# Changes to a minibinder against a PepSY domain-containing protein

The target was a PepSY domain-containing protein from Alcaligenaceae.

Target sequence: MRIIKSTMLAMLAASLSIASFTASANEDDWRALQRAKINAAQAVVIATDRIGGYAVELDFDEDDGRGYYEVEVHNGNQKHEVKINANTGKIIKTESDGERRSGGRPEVSLQQAIITAERETQGKAIKADLENRGDRDSYYEVETIRRNTDYEVKIDARSGKVLHIDRDD

Starting binder sequence: MSKEVEELIEEGKKSADSDPDGYLKAFTKILLNGSKEDADAFVETVLKPSKNPELLQYFAKQRKESKKQ

All structures and binding outcomes below came from computation, and none was measured at the bench.

## Step 1: p.Leu24Asp and p.Gln62Asp

The predicted binding call for p.Leu24Asp with p.Gln62Asp was a large loss, leaving the starting design as the incumbent. Binder Leu24, in helix 2, had packed against target Ala41, Val45 and Gln111, while Gln62, in helix 4, had only grazed the target. The variant could not be placed reliably. A charge on that largely nonpolar patch was a plausible cause, although the changes were not separated.

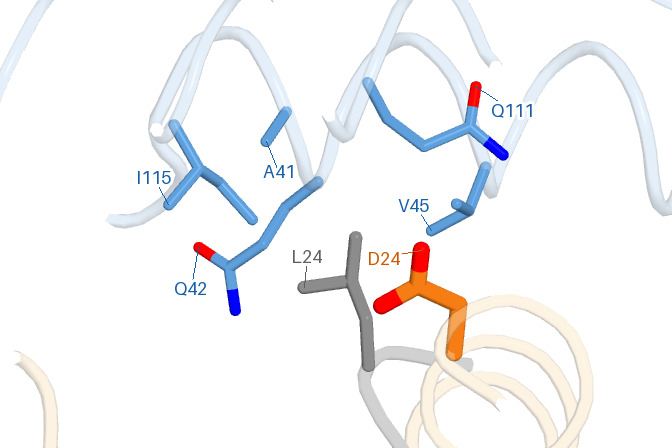
The p.Leu24Asp variant laid onto the earlier pose near target Ala41, Val45 and Gln111, with the old side chain gray, the new one orange and target residues blue. The close-ups each come from a single predicted structure, whose polar contacts are dashed; only those that persist from model to model count as bonds in the text.

## Step 2: p.Leu31Thr

In this binder, p.Leu31Thr left predicted binding about the same and was not kept. The leucine, in helix 2, had brushed target Lys37 and Gln42. Threonine packed against Lys37, but binder Tyr58 stopped packing against target Asn39, perhaps an even trade.

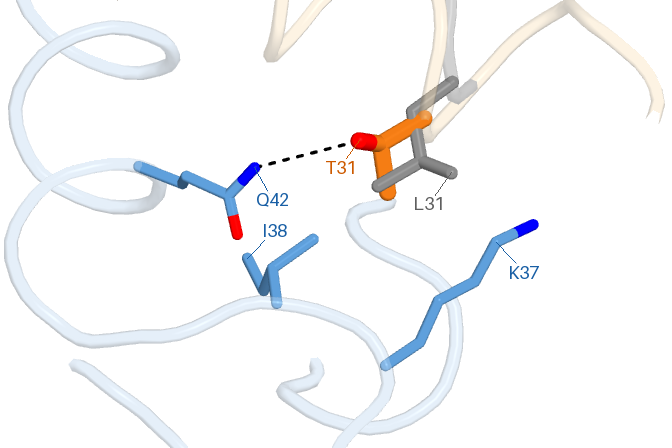
Position of p.Leu31Thr beside target Lys37, Ile38 and Gln42.

## Step 3: p.Leu24Ala

The change p.Leu24Ala gave a worse predicted binder and was discarded. No dependable pose emerged. Alanine added no charge, so the loss suggested that the patch at target Ala41, Val45 and Gln111 needed leucine's nonpolar bulk.

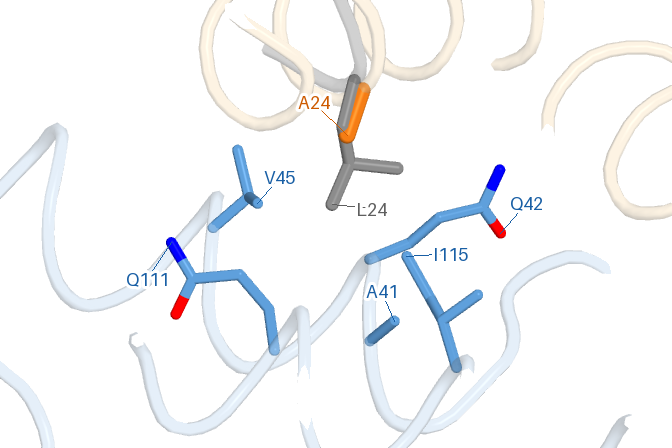
Position of p.Leu24Ala facing target Ala41, Val45 and Gln111.

## Step 4: p.Leu31Thr and p.Ser66Leu

With p.Leu31Thr and p.Ser66Leu, predicted binding improved relative to the incumbent, and both were carried forward. Binder Ser66, in helix 4, had made no lasting contact, whereas leucine packed against target Lys37, whose long side chain offers a nonpolar surface. Binder Gln62 gained a hydrogen bond to the Lys37 backbone, and Thr31 stayed peripheral. Because p.Leu31Thr alone had been neutral, Leu66 was the likelier source of the gain.

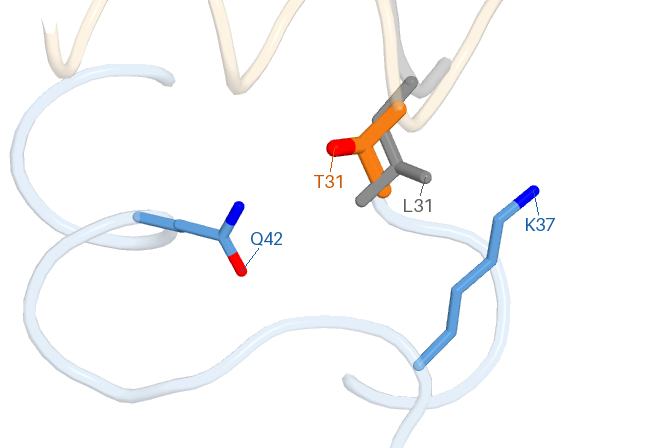
Position of p.Leu31Thr near target Lys37 and Gln42.

## Step 5: p.Lys29Met and p.Gln62Asn

The variant carrying p.Lys29Met and p.Gln62Asn was predicted to bind more weakly than the incumbent and was dropped. Methionine packed against target Asp49 but removed a positive charge near it. The shorter Asn62 kept glutamine's hydrogen bond to target Gln42 and lost those to Asn39 and the Lys37 backbone. Binder Lys61 also came close to the like-charged target Lys124. Either change could have been responsible.

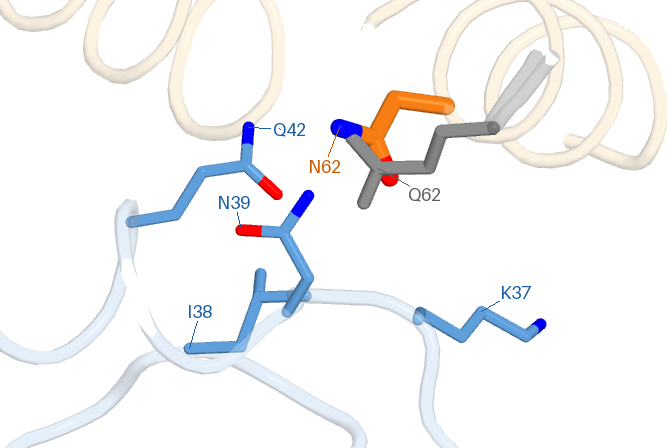
Position of p.Gln62Asn beside target Lys37, Asn39 and Gln42.

## Step 6: p.Lys25Tyr and p.Gln69Tyr

For p.Lys25Tyr with p.Gln69Tyr, the computed call was a loss, and neither was retained. Binder Tyr25 packed against target Val45 and Asp49 but gave up lysine's salt bridge to Asp49. At the binder's C terminus, Tyr69 packed against target Arg35 and bonded to its backbone instead of that of Gln34. Binder Tyr58 lost its packing with target Asn39, and Gln62 its bond to the Lys37 backbone. The added aromatic surface apparently did not compensate.

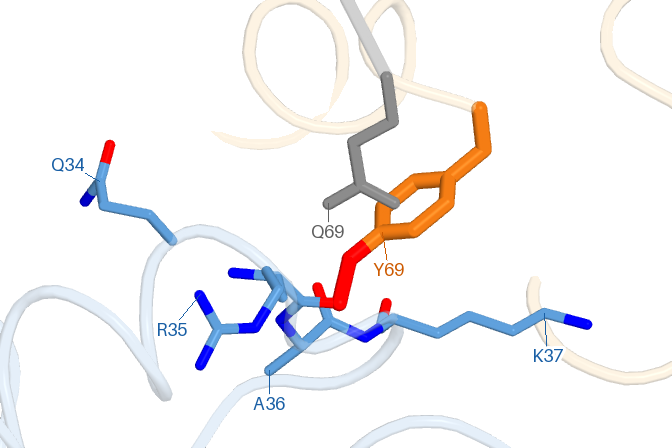
Position of p.Gln69Tyr along target Gln34, Arg35 and Ala36.

## Step 7: p.Glu54Asp and p.Lys61Glu

Together, p.Glu54Asp and p.Lys61Glu reduced predicted binding and were set aside. In helix 4, Asp54 preserved glutamate's packing and salt bridge with target Arg119, while Glu61 lost lysine's marginal contact with target Gln122. Binder Tyr58 no longer packed against target Glu118. Shortening one side chain or reversing the other's charge may have disturbed that region.

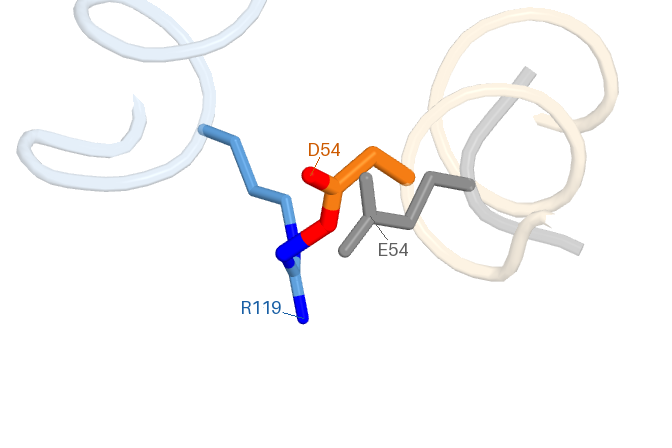
Position of p.Glu54Asp opposite target Arg119.

## Step 8: p.Leu55Gln

The result of p.Leu55Gln was a worse binder by prediction, so the incumbent stood. Binder Leu55 had only skimmed target Ile115, and glutamine made no stable contact. Hydrogen bonds from binder Asp21 to target Gln112 and from binder Gln62 to the target Lys37 backbone disappeared. These distant effects suggested that leucine helped hold the binder's helices in position.

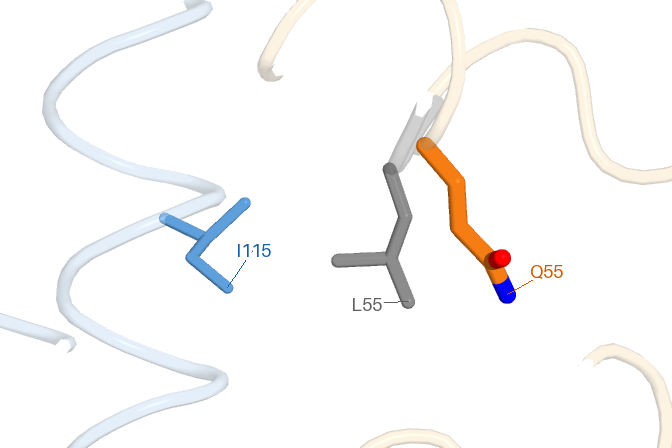
Position of p.Leu55Gln near target Ile115.

## Step 9: p.Leu24Glu

On introducing p.Leu24Glu, predicted binding deteriorated sharply against the incumbent, and the change was rejected. The complex had no trustworthy arrangement. The loss exceeded that with alanine, consistent with an added cost for burying a carboxylate against target Ala41 and Val45.

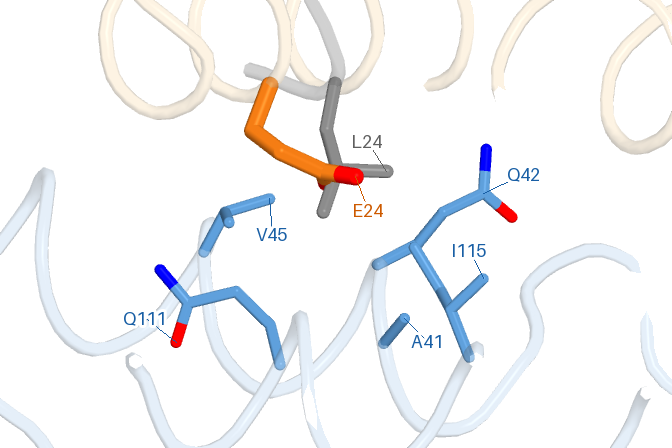
The p.Leu24Glu variant laid onto the earlier pose near target Ala41, Val45 and Gln111.

## Step 10: p.Tyr58Phe

The p.Tyr58Phe variant was predicted to bind far more weakly than the incumbent and was not kept. Binder Tyr58, in helix 4, had hydrogen-bonded to target Asn39 and Glu118 and packed against both and Ile115. With phenylalanine, the pose became uncertain. Only the hydroxyl had been removed, implying that its hydrogen bonds anchored this part of the interface.

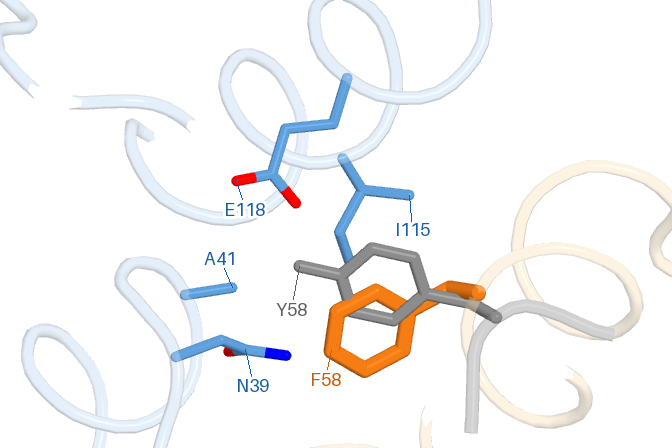
Position of p.Tyr58Phe among target Asn39, Ile115 and Glu118.

## Step 11: p.Lys61Met

The modelled call for p.Lys61Met was a loss, and lysine stayed. Both side chains made only glancing contact with target Gln122. Binder Gln57 gained a hydrogen bond to target Arg119, and binder Gln69 one to the target Ala36 backbone, while binder Tyr58 lost its packing with target Asn39. These contacts did not clearly explain the result.

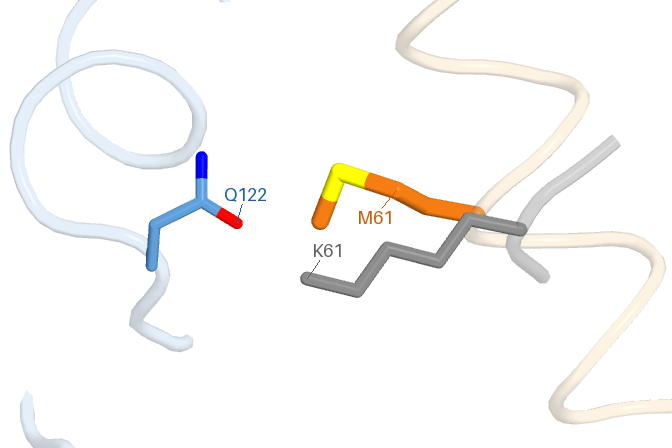
Position of p.Lys61Met near target Gln122.

## Step 12: p.Phe27Tyr and p.Gln57Glu

In this binder, p.Phe27Tyr with p.Gln57Glu boosted predicted binding, and both entered the incumbent. Binder position 27 remained at the fringe of target Gln42. Gln57 had lacked a consistent partner, whereas glutamate formed a salt bridge with target Arg119. Binder Gln62 lost its bond to target Asn39. The new charge pair was a plausible explanation, but neither change was tested alone.

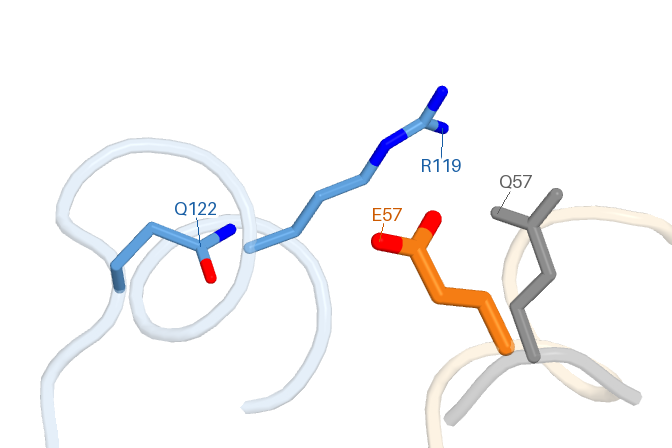
Position of p.Gln57Glu beside target Arg119 and Gln122.

## Step 13: p.Leu24Asn and p.Tyr58Met

Combining p.Leu24Asn and p.Tyr58Met gave a far worse predicted binder, which was discarded. No reliable pose was found. Asparagine put a polar amide where leucine had covered target Ala41 and Val45, and methionine lacked the ring and hydroxyl that had engaged target Asn39, Ala41, Ile115 and Glu118. Both positions had already proved sensitive on their own.

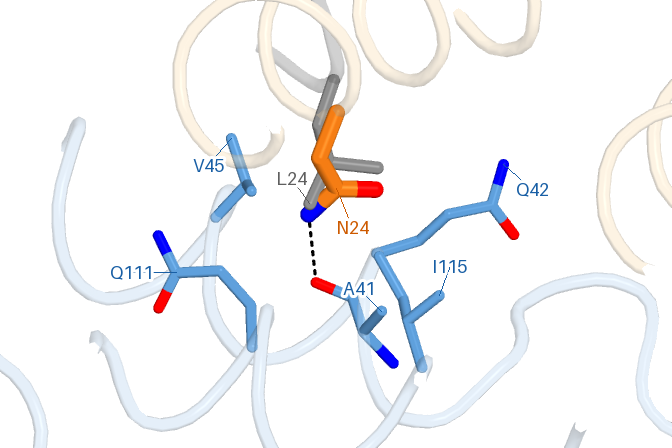
Position of p.Leu24Asn facing target Ala41, Val45 and Gln111.

## Step 14: p.Ala39Leu

With p.Ala39Leu, predicted binding improved over the incumbent, and the change was adopted. Neither side chain at this helix 3 position had sustained contact with the target. Binder Thr31, however, gained packing against target Lys37 and a hydrogen bond to Gln42. The larger leucine may have acted indirectly, by adjusting how the binder's helices packed.

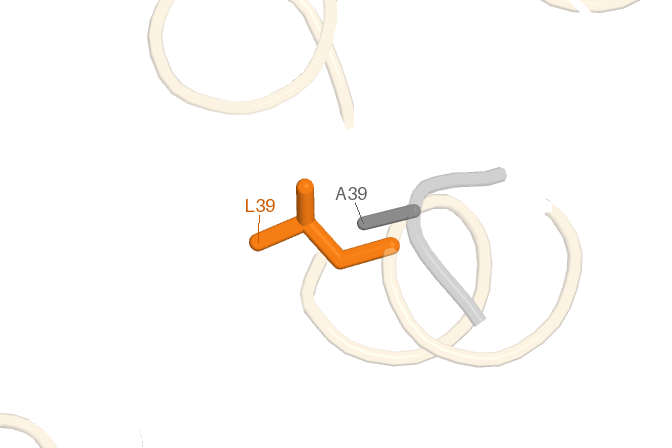
Position of p.Ala39Leu, with no target residue close enough to be drawn.

## Step 15: p.Thr31Ser and p.Gln62Thr

The variant with p.Thr31Ser and p.Gln62Thr was expected to bind much more weakly than the incumbent and was dropped. Ser31 lost threonine's packing against target Lys37 and its bond to Gln42. Thr62 lost glutamine's bonds to Gln42 and the Lys37 backbone. Packing also lapsed between binder Leu32, Tyr58 and Gln69 and target Gly89, Glu118 and Arg35, respectively. The smaller side chains probably loosened the hold on this region, though their individual shares were unknown.

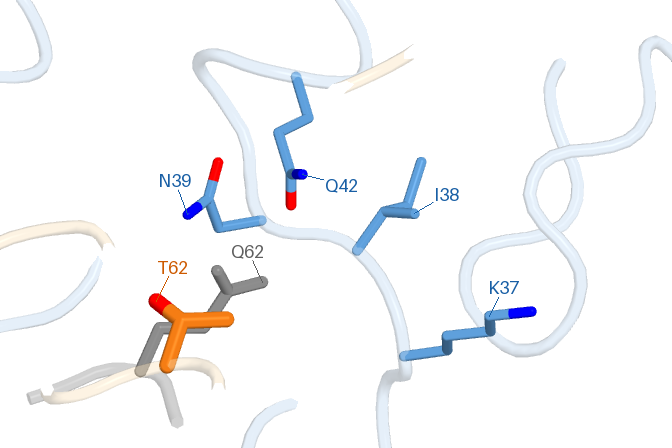
Position of p.Gln62Thr beside target Lys37, Asn39 and Gln42.

## Step 16: p.Lys61Arg

The predicted call for p.Lys61Arg was essentially no change, and it was not adopted. Arginine hydrogen-bonded to the backbone of target Gly123, where lysine had only brushed Gln122. Given the earlier losses with methionine and, in a pair, glutamate, retaining positive charge may have mattered more than the extra bond.

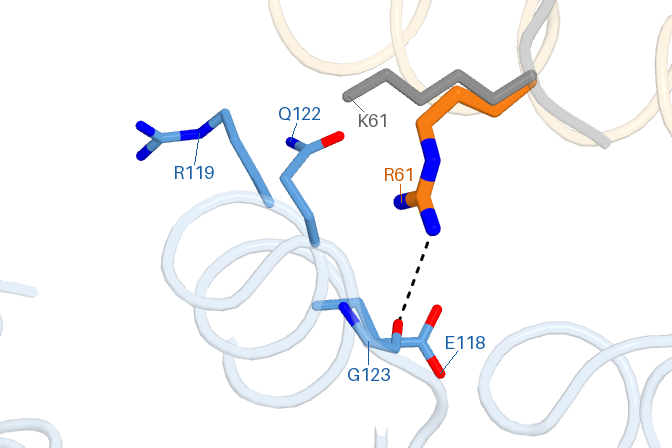
Position of p.Lys61Arg near target Glu118, Gln122 and Gly123.

## Step 17: p.Asp21Asn and p.Leu24Phe

Together, p.Asp21Asn and p.Leu24Phe greatly reduced predicted binding and were rejected. Binder Asp21 had hydrogen-bonded to target Ser109 and Gln112, whereas asparagine bonded to Gln111 instead. Phe24 kept contact with target Ala41 and Val45 and reached Gln42 and Ile115, but left Gln111. Despite some new contacts elsewhere, binder Thr28, Lys29 and Leu32 lost interactions with target Val45, Asp49 and Ile46, respectively. The bulky ring, the lost charge or both may have shifted helix 2.

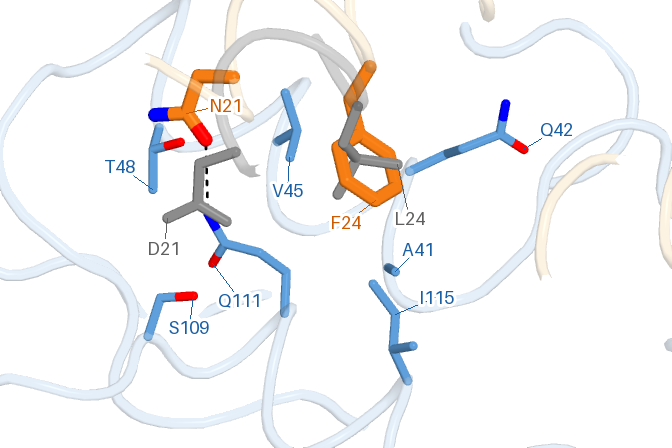
Positions of p.Leu24Phe and p.Asp21Asn near target Ala41, Val45, Ser109 and Gln111.

## Step 18: p.Gln62His

The change p.Gln62His yielded a better predicted binder and became part of the incumbent. Like glutamine, histidine hydrogen-bonded to target Gln42 and the Lys37 backbone, so the contacts did not explain the gain. Its more rigid ring may have held the same bonds at less cost in flexibility.

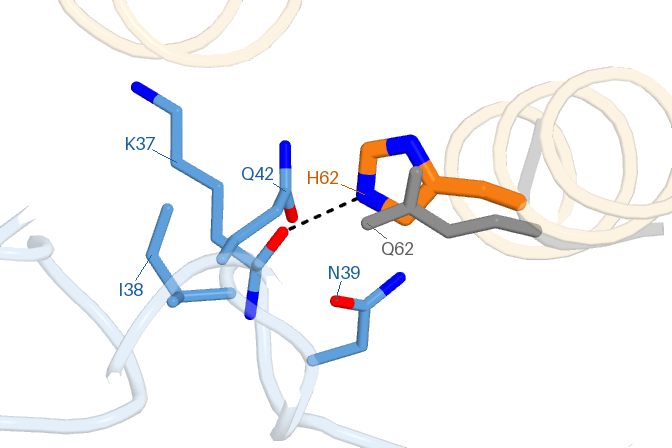
Position of p.Gln62His beside target Lys37, Asn39 and Gln42.

## Step 19: p.Pro49Val

With p.Pro49Val, predicted binding deteriorated greatly relative to the incumbent, and proline stayed. Neither residue at this helix 3 position engaged the target. Binder Tyr27 gained packing with target Gln42, and His62 a bond to target Asn39. However, binder Tyr58 lost its bond to target Glu118 and its packing with Ala41, and binder Lys25 stopped packing against target Asp49. Proline's backbone constraint may have helped orient the binding helices.

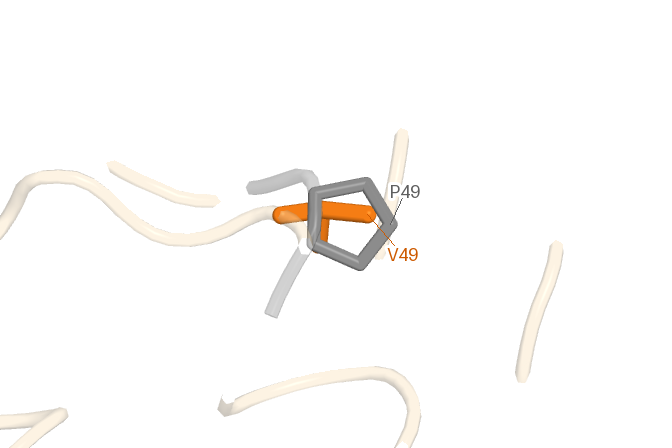
Position of p.Pro49Val, with no target residue close enough to be drawn.

## Final design

The best design came from step 18 and carried p.Phe27Tyr, p.Leu31Thr, p.Ala39Leu, p.Gln57Glu, p.Gln62His and p.Ser66Leu. It was predicted to bind far better than the starting design, with a confidently modelled interface.

Final binder sequence: MSKEVEELIEEGKKSADSDPDGYLKAYTKITLNGSKEDLDAFVETVLKPSKNPELLEYFAKHRKELKKQ

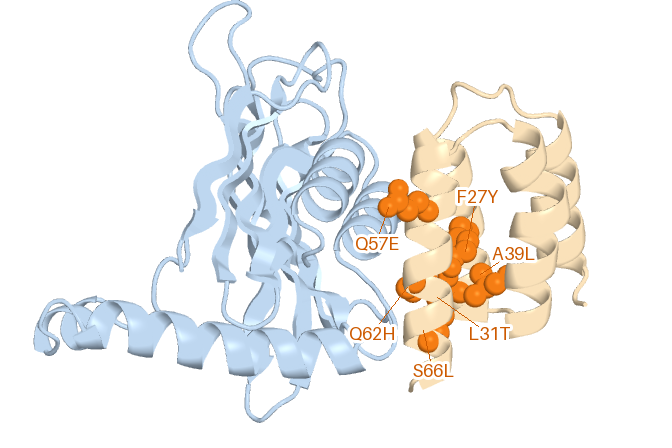
The final complex, with the target pale blue, the binder pale orange and side chains that differ from the start shown as orange spheres.

## What the predictions favored for this target

The predictions favored an interface carried by binder helices 2 and 4, with a mid-sized nonpolar leucine at position 24 against target Ala41 and Val45, and a tyrosine at 58 bonding to target Asn39 and Glu118. Near target Lys37 and Gln42, they favored histidine at 62 for hydrogen bonding and leucine at 66 for packing, accompanied by threonine at 31. Binder Thr28 and Leu32 covered target Ile46.

The best design paired binder Lys25 with target Asp49, Glu54 with Arg119, and Glu65 with Lys124, while binder Asp21 bonded to target Ser109 and Gln112. None of these binder positions was changed alone. Glu57 arrived with a gain, but its salt bridge was not among the final contacts. Position 61 accepted lysine or arginine.

The predictions argued against small, polar or acidic residues at binder position 24, removal of the Tyr58 hydroxyl and, from paired changes only, short side chains at 62. They also favored Leu39, Pro49 and Leu55, which had little or no target contact but probably kept the binding helices in place.